Student: What surface of the target does this binder cover?

Tutor: A patch of helices and loops, with exposed hydrophobic side chains bordered by arginines, on an OmpR/PhoB-type domain-containing protein from the Terrabacteria group. All structures and binding effects here are predicted, not measured.

Student: The target sequence is: MNSPRRGILQYGHVTLNTDRRNLRFNGEELALSPLEARLLAVLIERAPRVSPPELLLTVLWPNGEGNWPLLTELLAALRAKLQENEVGCGLTYVAPFGHRLGLIRRGRNGEPDDM

The starting nanobody is: EVQLVESGGGLVQAGDSLRLSCTASGRTSSIWAMAWFRQAPGKEREFVSVIFPSYGLADYADSVRGRFSISADSAKNTVYLQMNSLKPEDTAVYYCAVHLKRSYLGALRAGSWDHWGQGTQVTVSS

Here is the predicted structure of the unmutated complex.
């Protein structure tokens, strides 16, 4: 039941509500922009697989309004939000293939280095 | 060299369902994504749905999410669009489009659809 990217998507301890563009984690909430929510939904749906830039461009801007700089800015924005709010997941660039989502183990046990 | 044939359009009442089909023929081995677009009279063509069979990914425009479902039969080179709970606003010519795999990424850009079908009319009366 992957066809519509709507409703509730779960990834580890993180829950994305795609209709509300709201991310819940560790009892906290974070609002996402429309494109940030769409990007995160795709990355959750495919995790831990790598998504090539052309895939992301096509799914995010199917009418042709997107380009590499716009994707780069969007990826950076989402990455920053996830990191700054300590959501516990993050984006990894797997050169030259693309981007994937991974879980970050935080806290007393060590550095973030999980997938 | 790739030909696309849509079928399944028609005249229906609001609330009805329709299933569109699009079959690709010719040099289909490089088809990477298949999509549905639509164009209503006097409006720009707009995205409806896309499927990337090799990636197990499908997506939808917000206006159809939850009502439309895209699926593919790779053995038949066919993509389907199941349209439920149709509204008069869904009235349009529906086009199938395909995205071919690129061997060179130097000119990467979004939404570069390589081949288009002739379209099939869907009319939803109130």
């Amino acid at each position: 039941m992957n066809s519509p990217r709507r409703g509730i998507l779960q990834y580890g301890h993180v829950t994305l509500n795609t209709d509300r563009r709201n991310l819940r984690f560790n009892g906290e909430e974070l609002a996402l922009s429309p494109l940030e929510a769409r990007l995160l939904a795709v990355l959750i749906e495919r995790a831990p697989r790598v998504s090539p830039p052309e895939l992301l461009l096509t799914v995010l801007w199917p009418n042709g309004e997107g380009n590499w700089p716009l994707l780069t800015e969007l990826l950076a924005a989402l990455r920053a939000k996830l990191q700054e709010n300590e959501v516990g997941c993050g984006l990894t660039y797997v050169a030259p293939f693309g981007h994937r989502l991974g879980l970050i183990r935080r806290g007393r046990n060590g550095e973030p280095d999980d997938m | 060299e790739v030909q696309l044939v849509e079928s399944g359009g028609g005249l229906v009442q609001a609330g009805d369902s329709l299933r569109l089909s699009c079959t690709a023929s010719g040099r289909t081995s490089s088809i990477w994504a298949m999509a549905w677009f639509r164009q209503a009279p006097g409006k720009e063509r707009e995205f409806v749905s896309v499927i990337f069979p090799s990636y197990g990914l499908a997506d939808y425009a917000d206006s159809v999410r939850g009502r439309f479902s895209i699926s593919a039969d790779s053995a038949k080179n066919t993509v389907y669009l199941q349209m439920n709970s149709l509204k008069p606003e869904d009235t349009a010519v529906y086009y199938c489009a395909v995205h071919l795999k690129r061997s060179y990424l130097g000119a990467l850009r979004a939404g570069s659809w390589d081949h288009w079908g002739q379209g099939t009319q869907v009319t939803v009366s109130s």

Numbering is sequential along each chain, and replacements are always the binder's. Is Trp113 to Met expected to increase affinity?

Tutor: No, a large decrease is expected. In CDR3, Trp113 rests against target Thr58 and hydrogen-bonds to the Pro62 backbone. Met lacks both ring and donor, which may be why no reliable pose emerges.

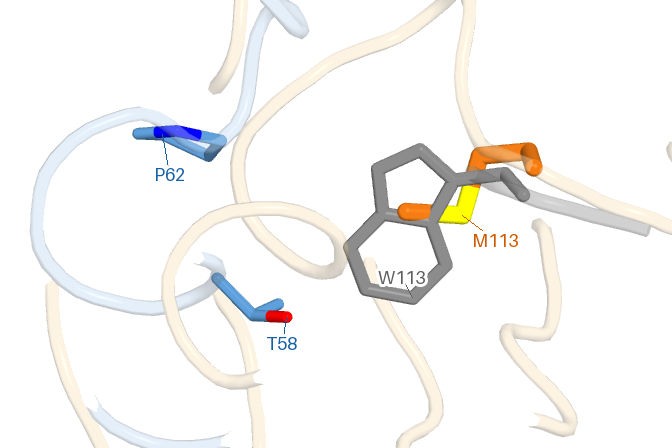
Trp113 to Met overlaid on the parent's pose, with the old side chain gray, the new orange, and target Thr58 and Pro62 blue. Here and below, any dashes link polar atoms that lie close in one sampled model; some don't hold up in repeat predictions, and the text doesn't count them.

Student: Does Ala58 to Gln with Gly111 to Ser bind more tightly than the parent, our best design so far?

Tutor: Yes, more tightly in the prediction, so it becomes the parent. In CDR3, Ser111 settles against target Thr58, which Gly only grazes, while CDR2 position 58 stays peripheral. The framework also gains hydrogen bonds to target Asn2 and Ser3. Neither replacement can be credited alone.

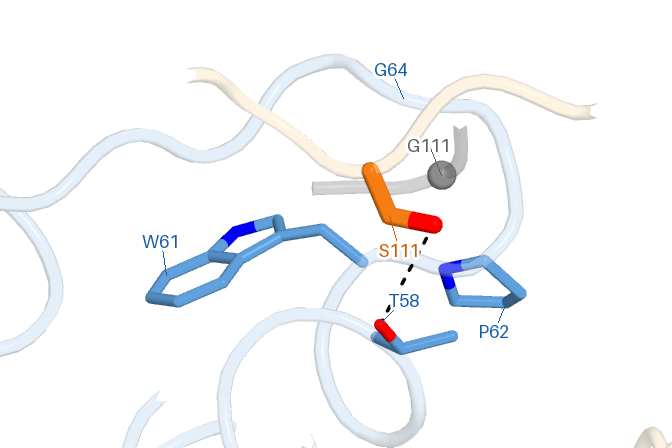
Gly111 to Ser, with target Thr58, Trp61, Pro62 and Gly64.

Student: What is the impact of Phe52 to Tyr with Tyr55 to Asp?

Tutor: Predicted binding strength falls sharply, leaving no dependable pose. Both original CDR2 rings cover target Leu55, and Tyr55 also meets target Arg46 and Pro52. Added polarity probably suits this greasy patch poorly.

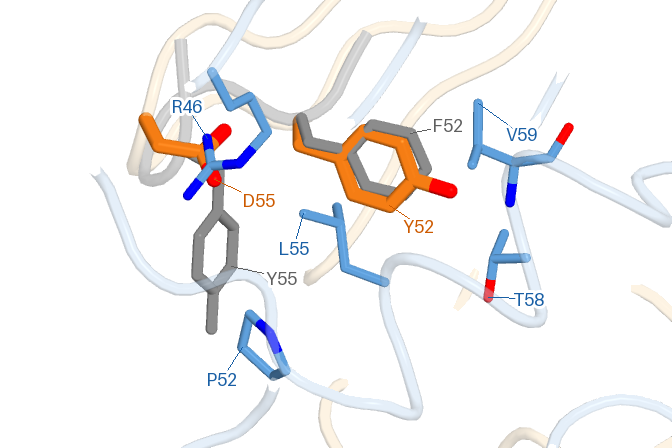
Phe52 to Tyr and Tyr55 to Asp on the parent's pose, near target Arg46 and Leu55.

Student: Does Ala107 to Glu with Trp113 to Phe bind less or more avidly?

Tutor: Less avidly, as modelled. CDR3 position 107 loses its light touch on target Trp68. Phe113 still meets target Thr58 but cannot hydrogen-bond to Pro62, a plausible part of the cost.

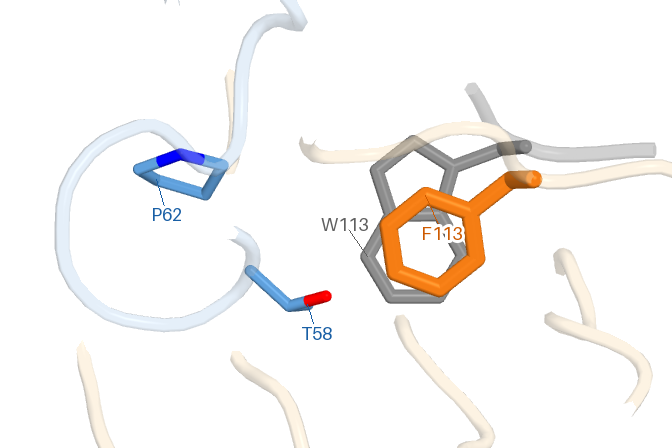
Trp113 to Phe, with target Thr58 and Pro62.

Student: Is binding improved by Tyr55 to Arg, Arg102 to Ala and Ser111 to Asn?

Tutor: No, predicted binding declines steeply, and the placement becomes uncertain. The step removes CDR3 Arg102's salt bridge to target Glu54 and puts a positive charge near target Arg46. Either could hurt, as could Asn111.

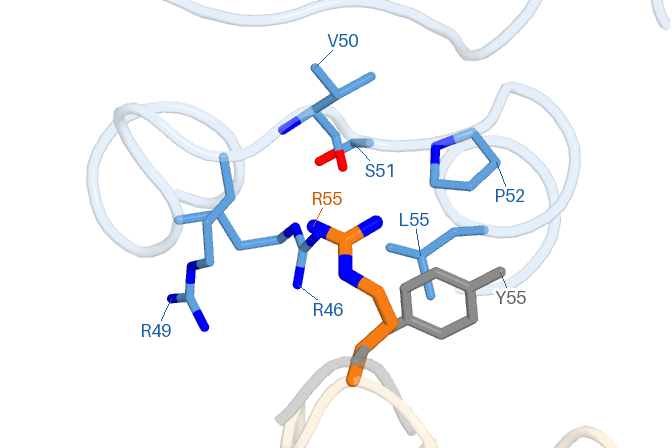
Tyr55 to Arg on the parent's pose, near target Arg46, Arg49 and Leu55.

Student: Should Phe52 to Ile, Gly56 to Glu and Leu108 to Pro increase affinity?

Tutor: Yes, an increase is expected, and all three carry forward. Ile52 keeps only target Leu55, but Glu56 forms a salt bridge to target Arg49 where Gly has no steady contact. In CDR3, Pro108 nestles against target Pro53 and Trp68, whereas Leu only brushes Trp68. Their shares cannot be separated.

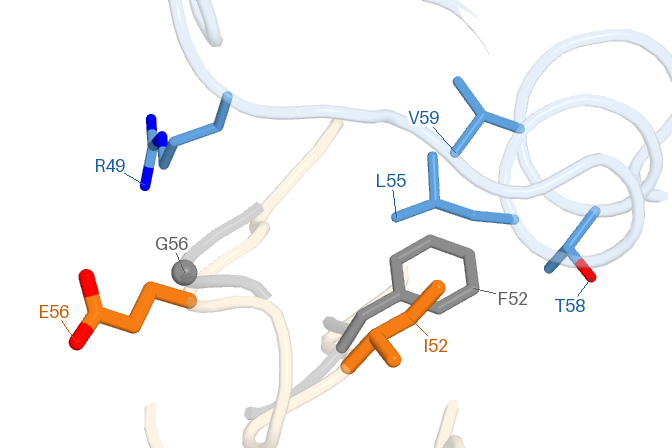
Phe52 to Ile and Gly56 to Glu, with target Arg49 and Leu55.

Student: Do Trp32 to His, Tyr55 to Met and Ser111 to Asn give tighter binding?

Tutor: No, far weaker binding is predicted, without a trustworthy pose. CDR1 Trp32 lies against target Glu54 and Leu55, and Tyr55 also covers that leucine. Losing both large rings may uncover it.

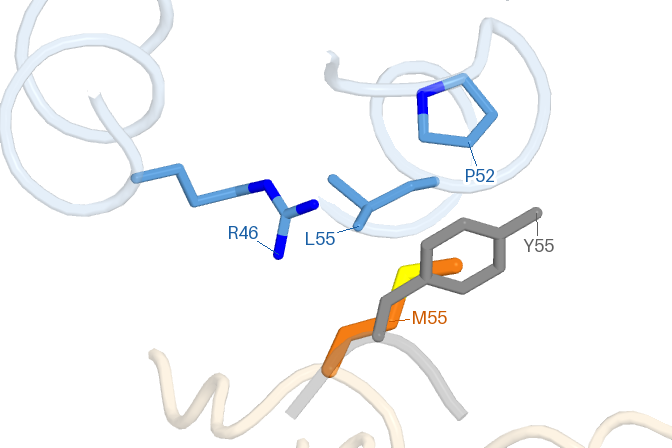
Tyr55 to Met, with target Arg46, Pro52 and Leu55.

Student: How do Ile52 to Trp and Ser111 to Tyr affect binding strength?

Tutor: It decreases greatly in the prediction. Trp52 adds target Thr58 and Val59, and Tyr111 reaches target Gly64 and Gly66. Yet the CDR2 bonds to target Arg46 and Arg49 disappear, suggesting that the bulk displaces the loop.

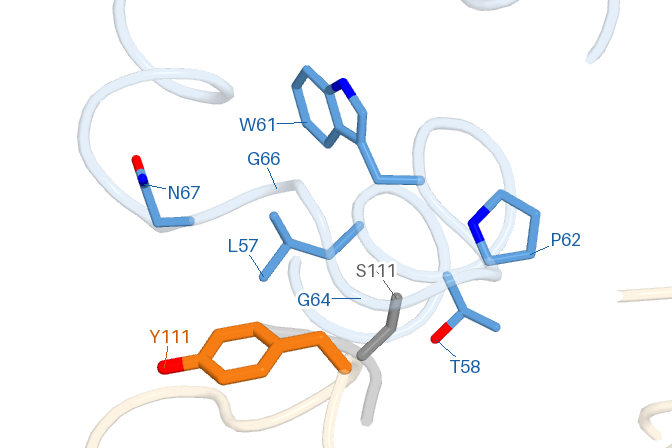
Ser111 to Tyr, with target Thr58, Gly64 and Gly66.

Student: Is the His99 to Gly variant less or more avid?

Tutor: More avid, by prediction, and it is the new parent. CDR3 position 99 gives up touching target Thr58, while binder Ser111 gains a backbone hydrogen bond to that threonine. Removing the side chain may let the loop seat better.

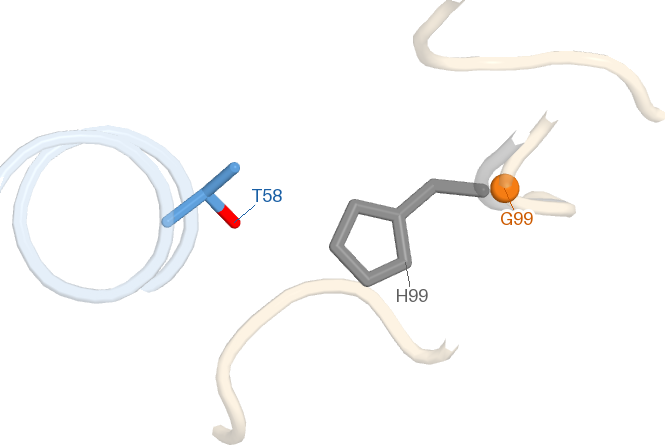
His99 to Gly, with target Thr58.

Student: Does binding improve with Glu56 to Asp, Leu57 to Tyr and Ala110 to Asp?

Tutor: No, computed binding declines greatly. Asp56, perhaps too short, loses target Arg49. In CDR3, Asp110 trades target Leu57 for Asn67, and Ser111 lets go of target Thr58. Tyr57's new contacts with target Val42 and Arg46 apparently cannot compensate.

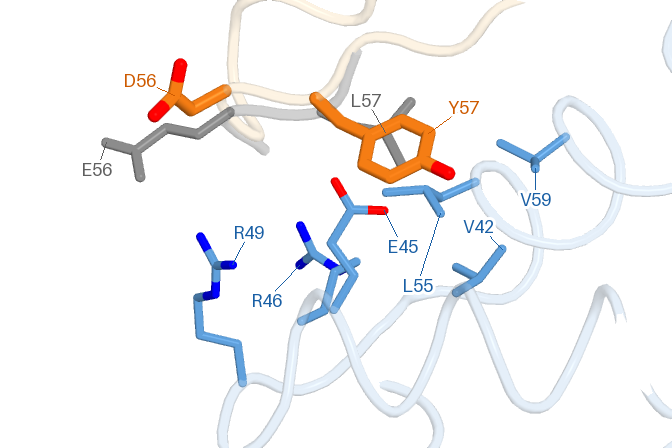
Leu57 to Tyr and Glu56 to Asp, with target Val42, Arg46 and Arg49.

Student: Is Leu57 to Asp expected to raise affinity?

Tutor: No, a decrease is expected. This CDR2 leucine touches target Leu55 and Val59. Asp gains salt bridges to target Arg5 and Arg46, but the Val59 contact goes, along with binder Tyr55's backbone hydrogen bond and Glu56's salt bridge. The new pairs seem not to repay those losses.

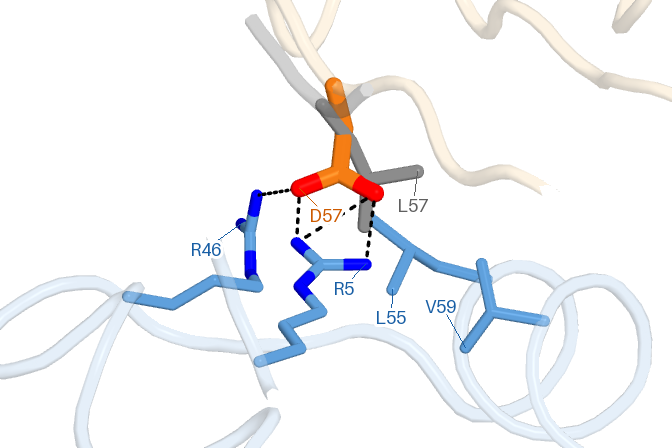
Leu57 to Asp, with target Arg5, Arg46, Leu55 and Val59.

Student: Does the Asp59 to Leu variant bind more tightly?

Tutor: No, much less tightly, as modelled. Either residue at this CDR2 position touches target Val59, but only Asp pairs with target Arg38. As a lone replacement, it argues that this salt bridge matters.

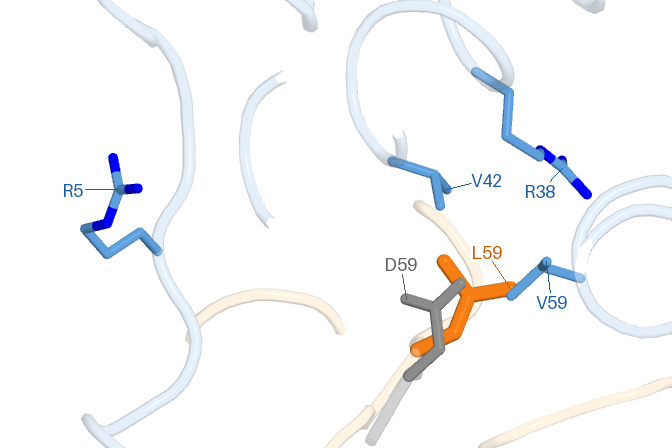
Asp59 to Leu, with target Arg38 and Val59.

Student: What does Arg109 to Leu do to binding strength?

Tutor: Predicted strength decreases. Both side chains at this CDR3 position only skim target Glu54 and Leu57, so the effect may be indirect: binder Glu56, Ala107 and Ala110 lose their holds on target Arg49, Trp68 and Leu57, respectively.

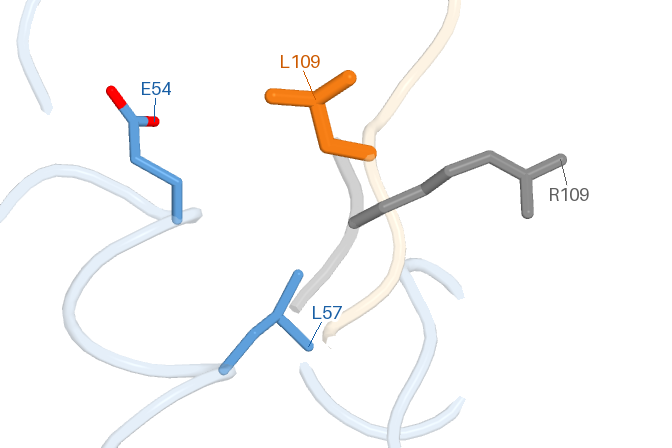
Arg109 to Leu, with target Glu54 and Leu57.

Student: With Ile52 to Ala, Leu57 to Trp and Pro108 to Asp, is binding less or more avid?

Tutor: Far less avid in the prediction, with no settled pose. The parent's residues make hydrophobic contacts across target Pro53, Leu55, Val59 and Trp68. Shrinking one, enlarging another and charging the third could each spoil the fit.

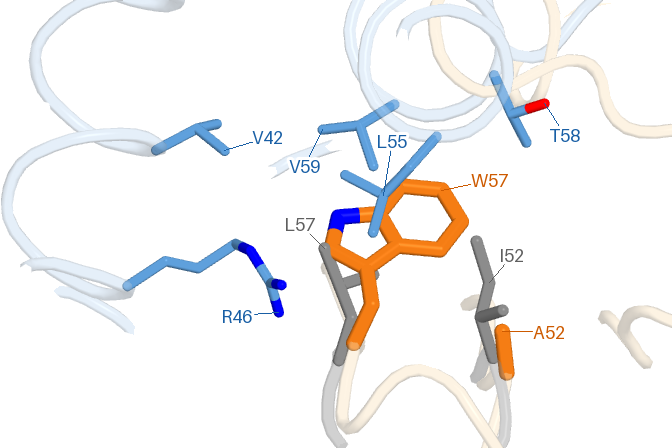
Ile52 to Ala and Leu57 to Trp on the parent's pose, near target Leu55 and Val59.

Student: Do Leu57 to Met, Asp59 to Tyr and Pro108 to Arg improve on the parent?

Tutor: No, predicted binding declines sharply, and no convincing complex forms. Removing target Arg38's partner is a likely contributor, though replacing the proline beside target Trp68 may also matter.

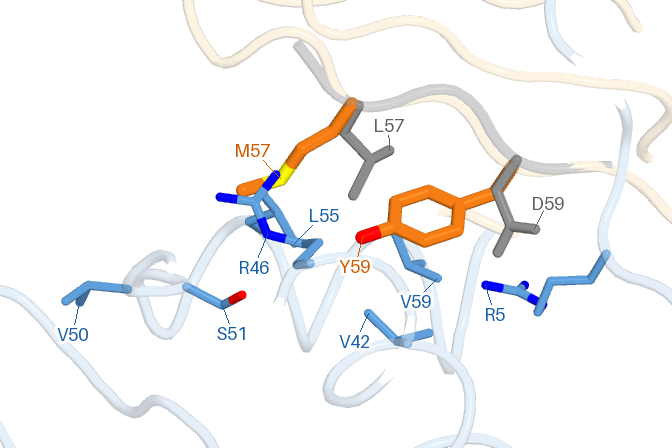
Asp59 to Tyr and Leu57 to Met on the parent's pose, near target Val42, Leu55 and Val59.

Student: Should Ile52 to Tyr with Leu57 to Ala increase affinity?

Tutor: No, a large decrease is expected, with the pose unresolved. Both parent residues lean on target Leu55. Ala probably covers too little, and Tyr may fit poorly.

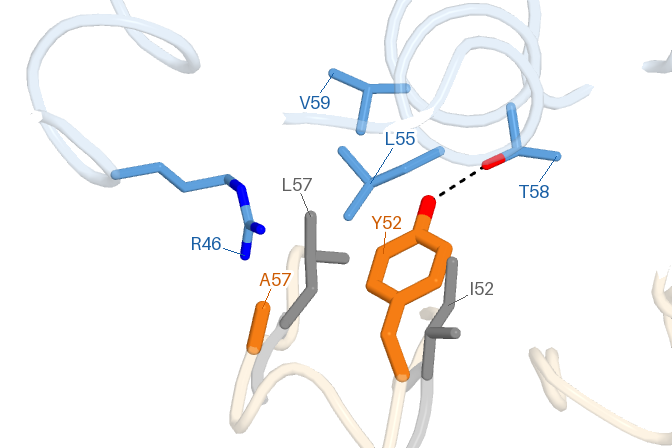
Ile52 to Tyr and Leu57 to Ala, with target Leu55 and Val59.

Student: Which design is best overall?

Tutor: The one carrying Phe52 to Ile, Gly56 to Glu, Ala58 to Gln, His99 to Gly, Leu108 to Pro and Gly111 to Ser. It is predicted to bind far better than the start, in a confidently modelled complex.

Its sequence is: EVQLVESGGGLVQAGDSLRLSCTASGRTSSIWAMAWFRQAPGKEREFVSVIIPSYELQDYADSVRGRFSISADSAKNTVYLQMNSLKPEDTAVYYCAVGLKRSYLGAPRASSWDHWGQGTQVTVSS

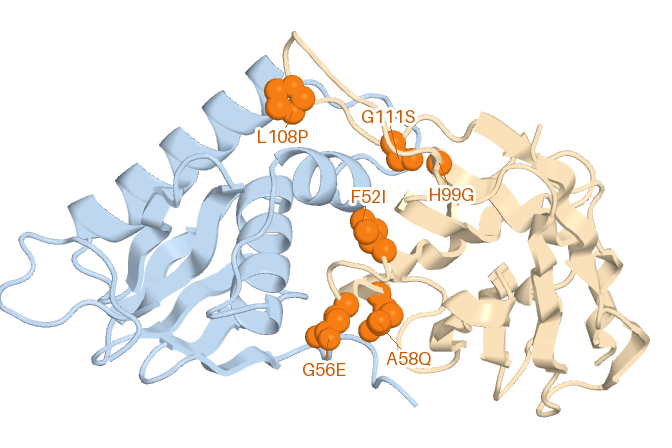
The final complex, target pale blue and binder pale orange, with changed side chains as orange spheres.

Student: What does this target want from a binder?

Tutor: The predictions favor hydrophobic cover around target Leu55, from the binder's aromatic Trp32 and Tyr55 and medium-sized Ile52 and Leu57. At the rim they favor acids: Asp59 for target Arg38 and Glu56 for target Arg49. In CDR3 they favor Trp113, which bonds to target Pro62, and compact Gly99, Pro108, Ala110 and Ser111, which seem to let the loop lie against target Thr58 and Trp68.

They disfavor replacing binder Asp59, Arg109 or Trp113, or putting Asp at 57. Extra bulk at 52 and 111 and loss of Tyr55 also look costly, though that evidence comes only from combined replacements.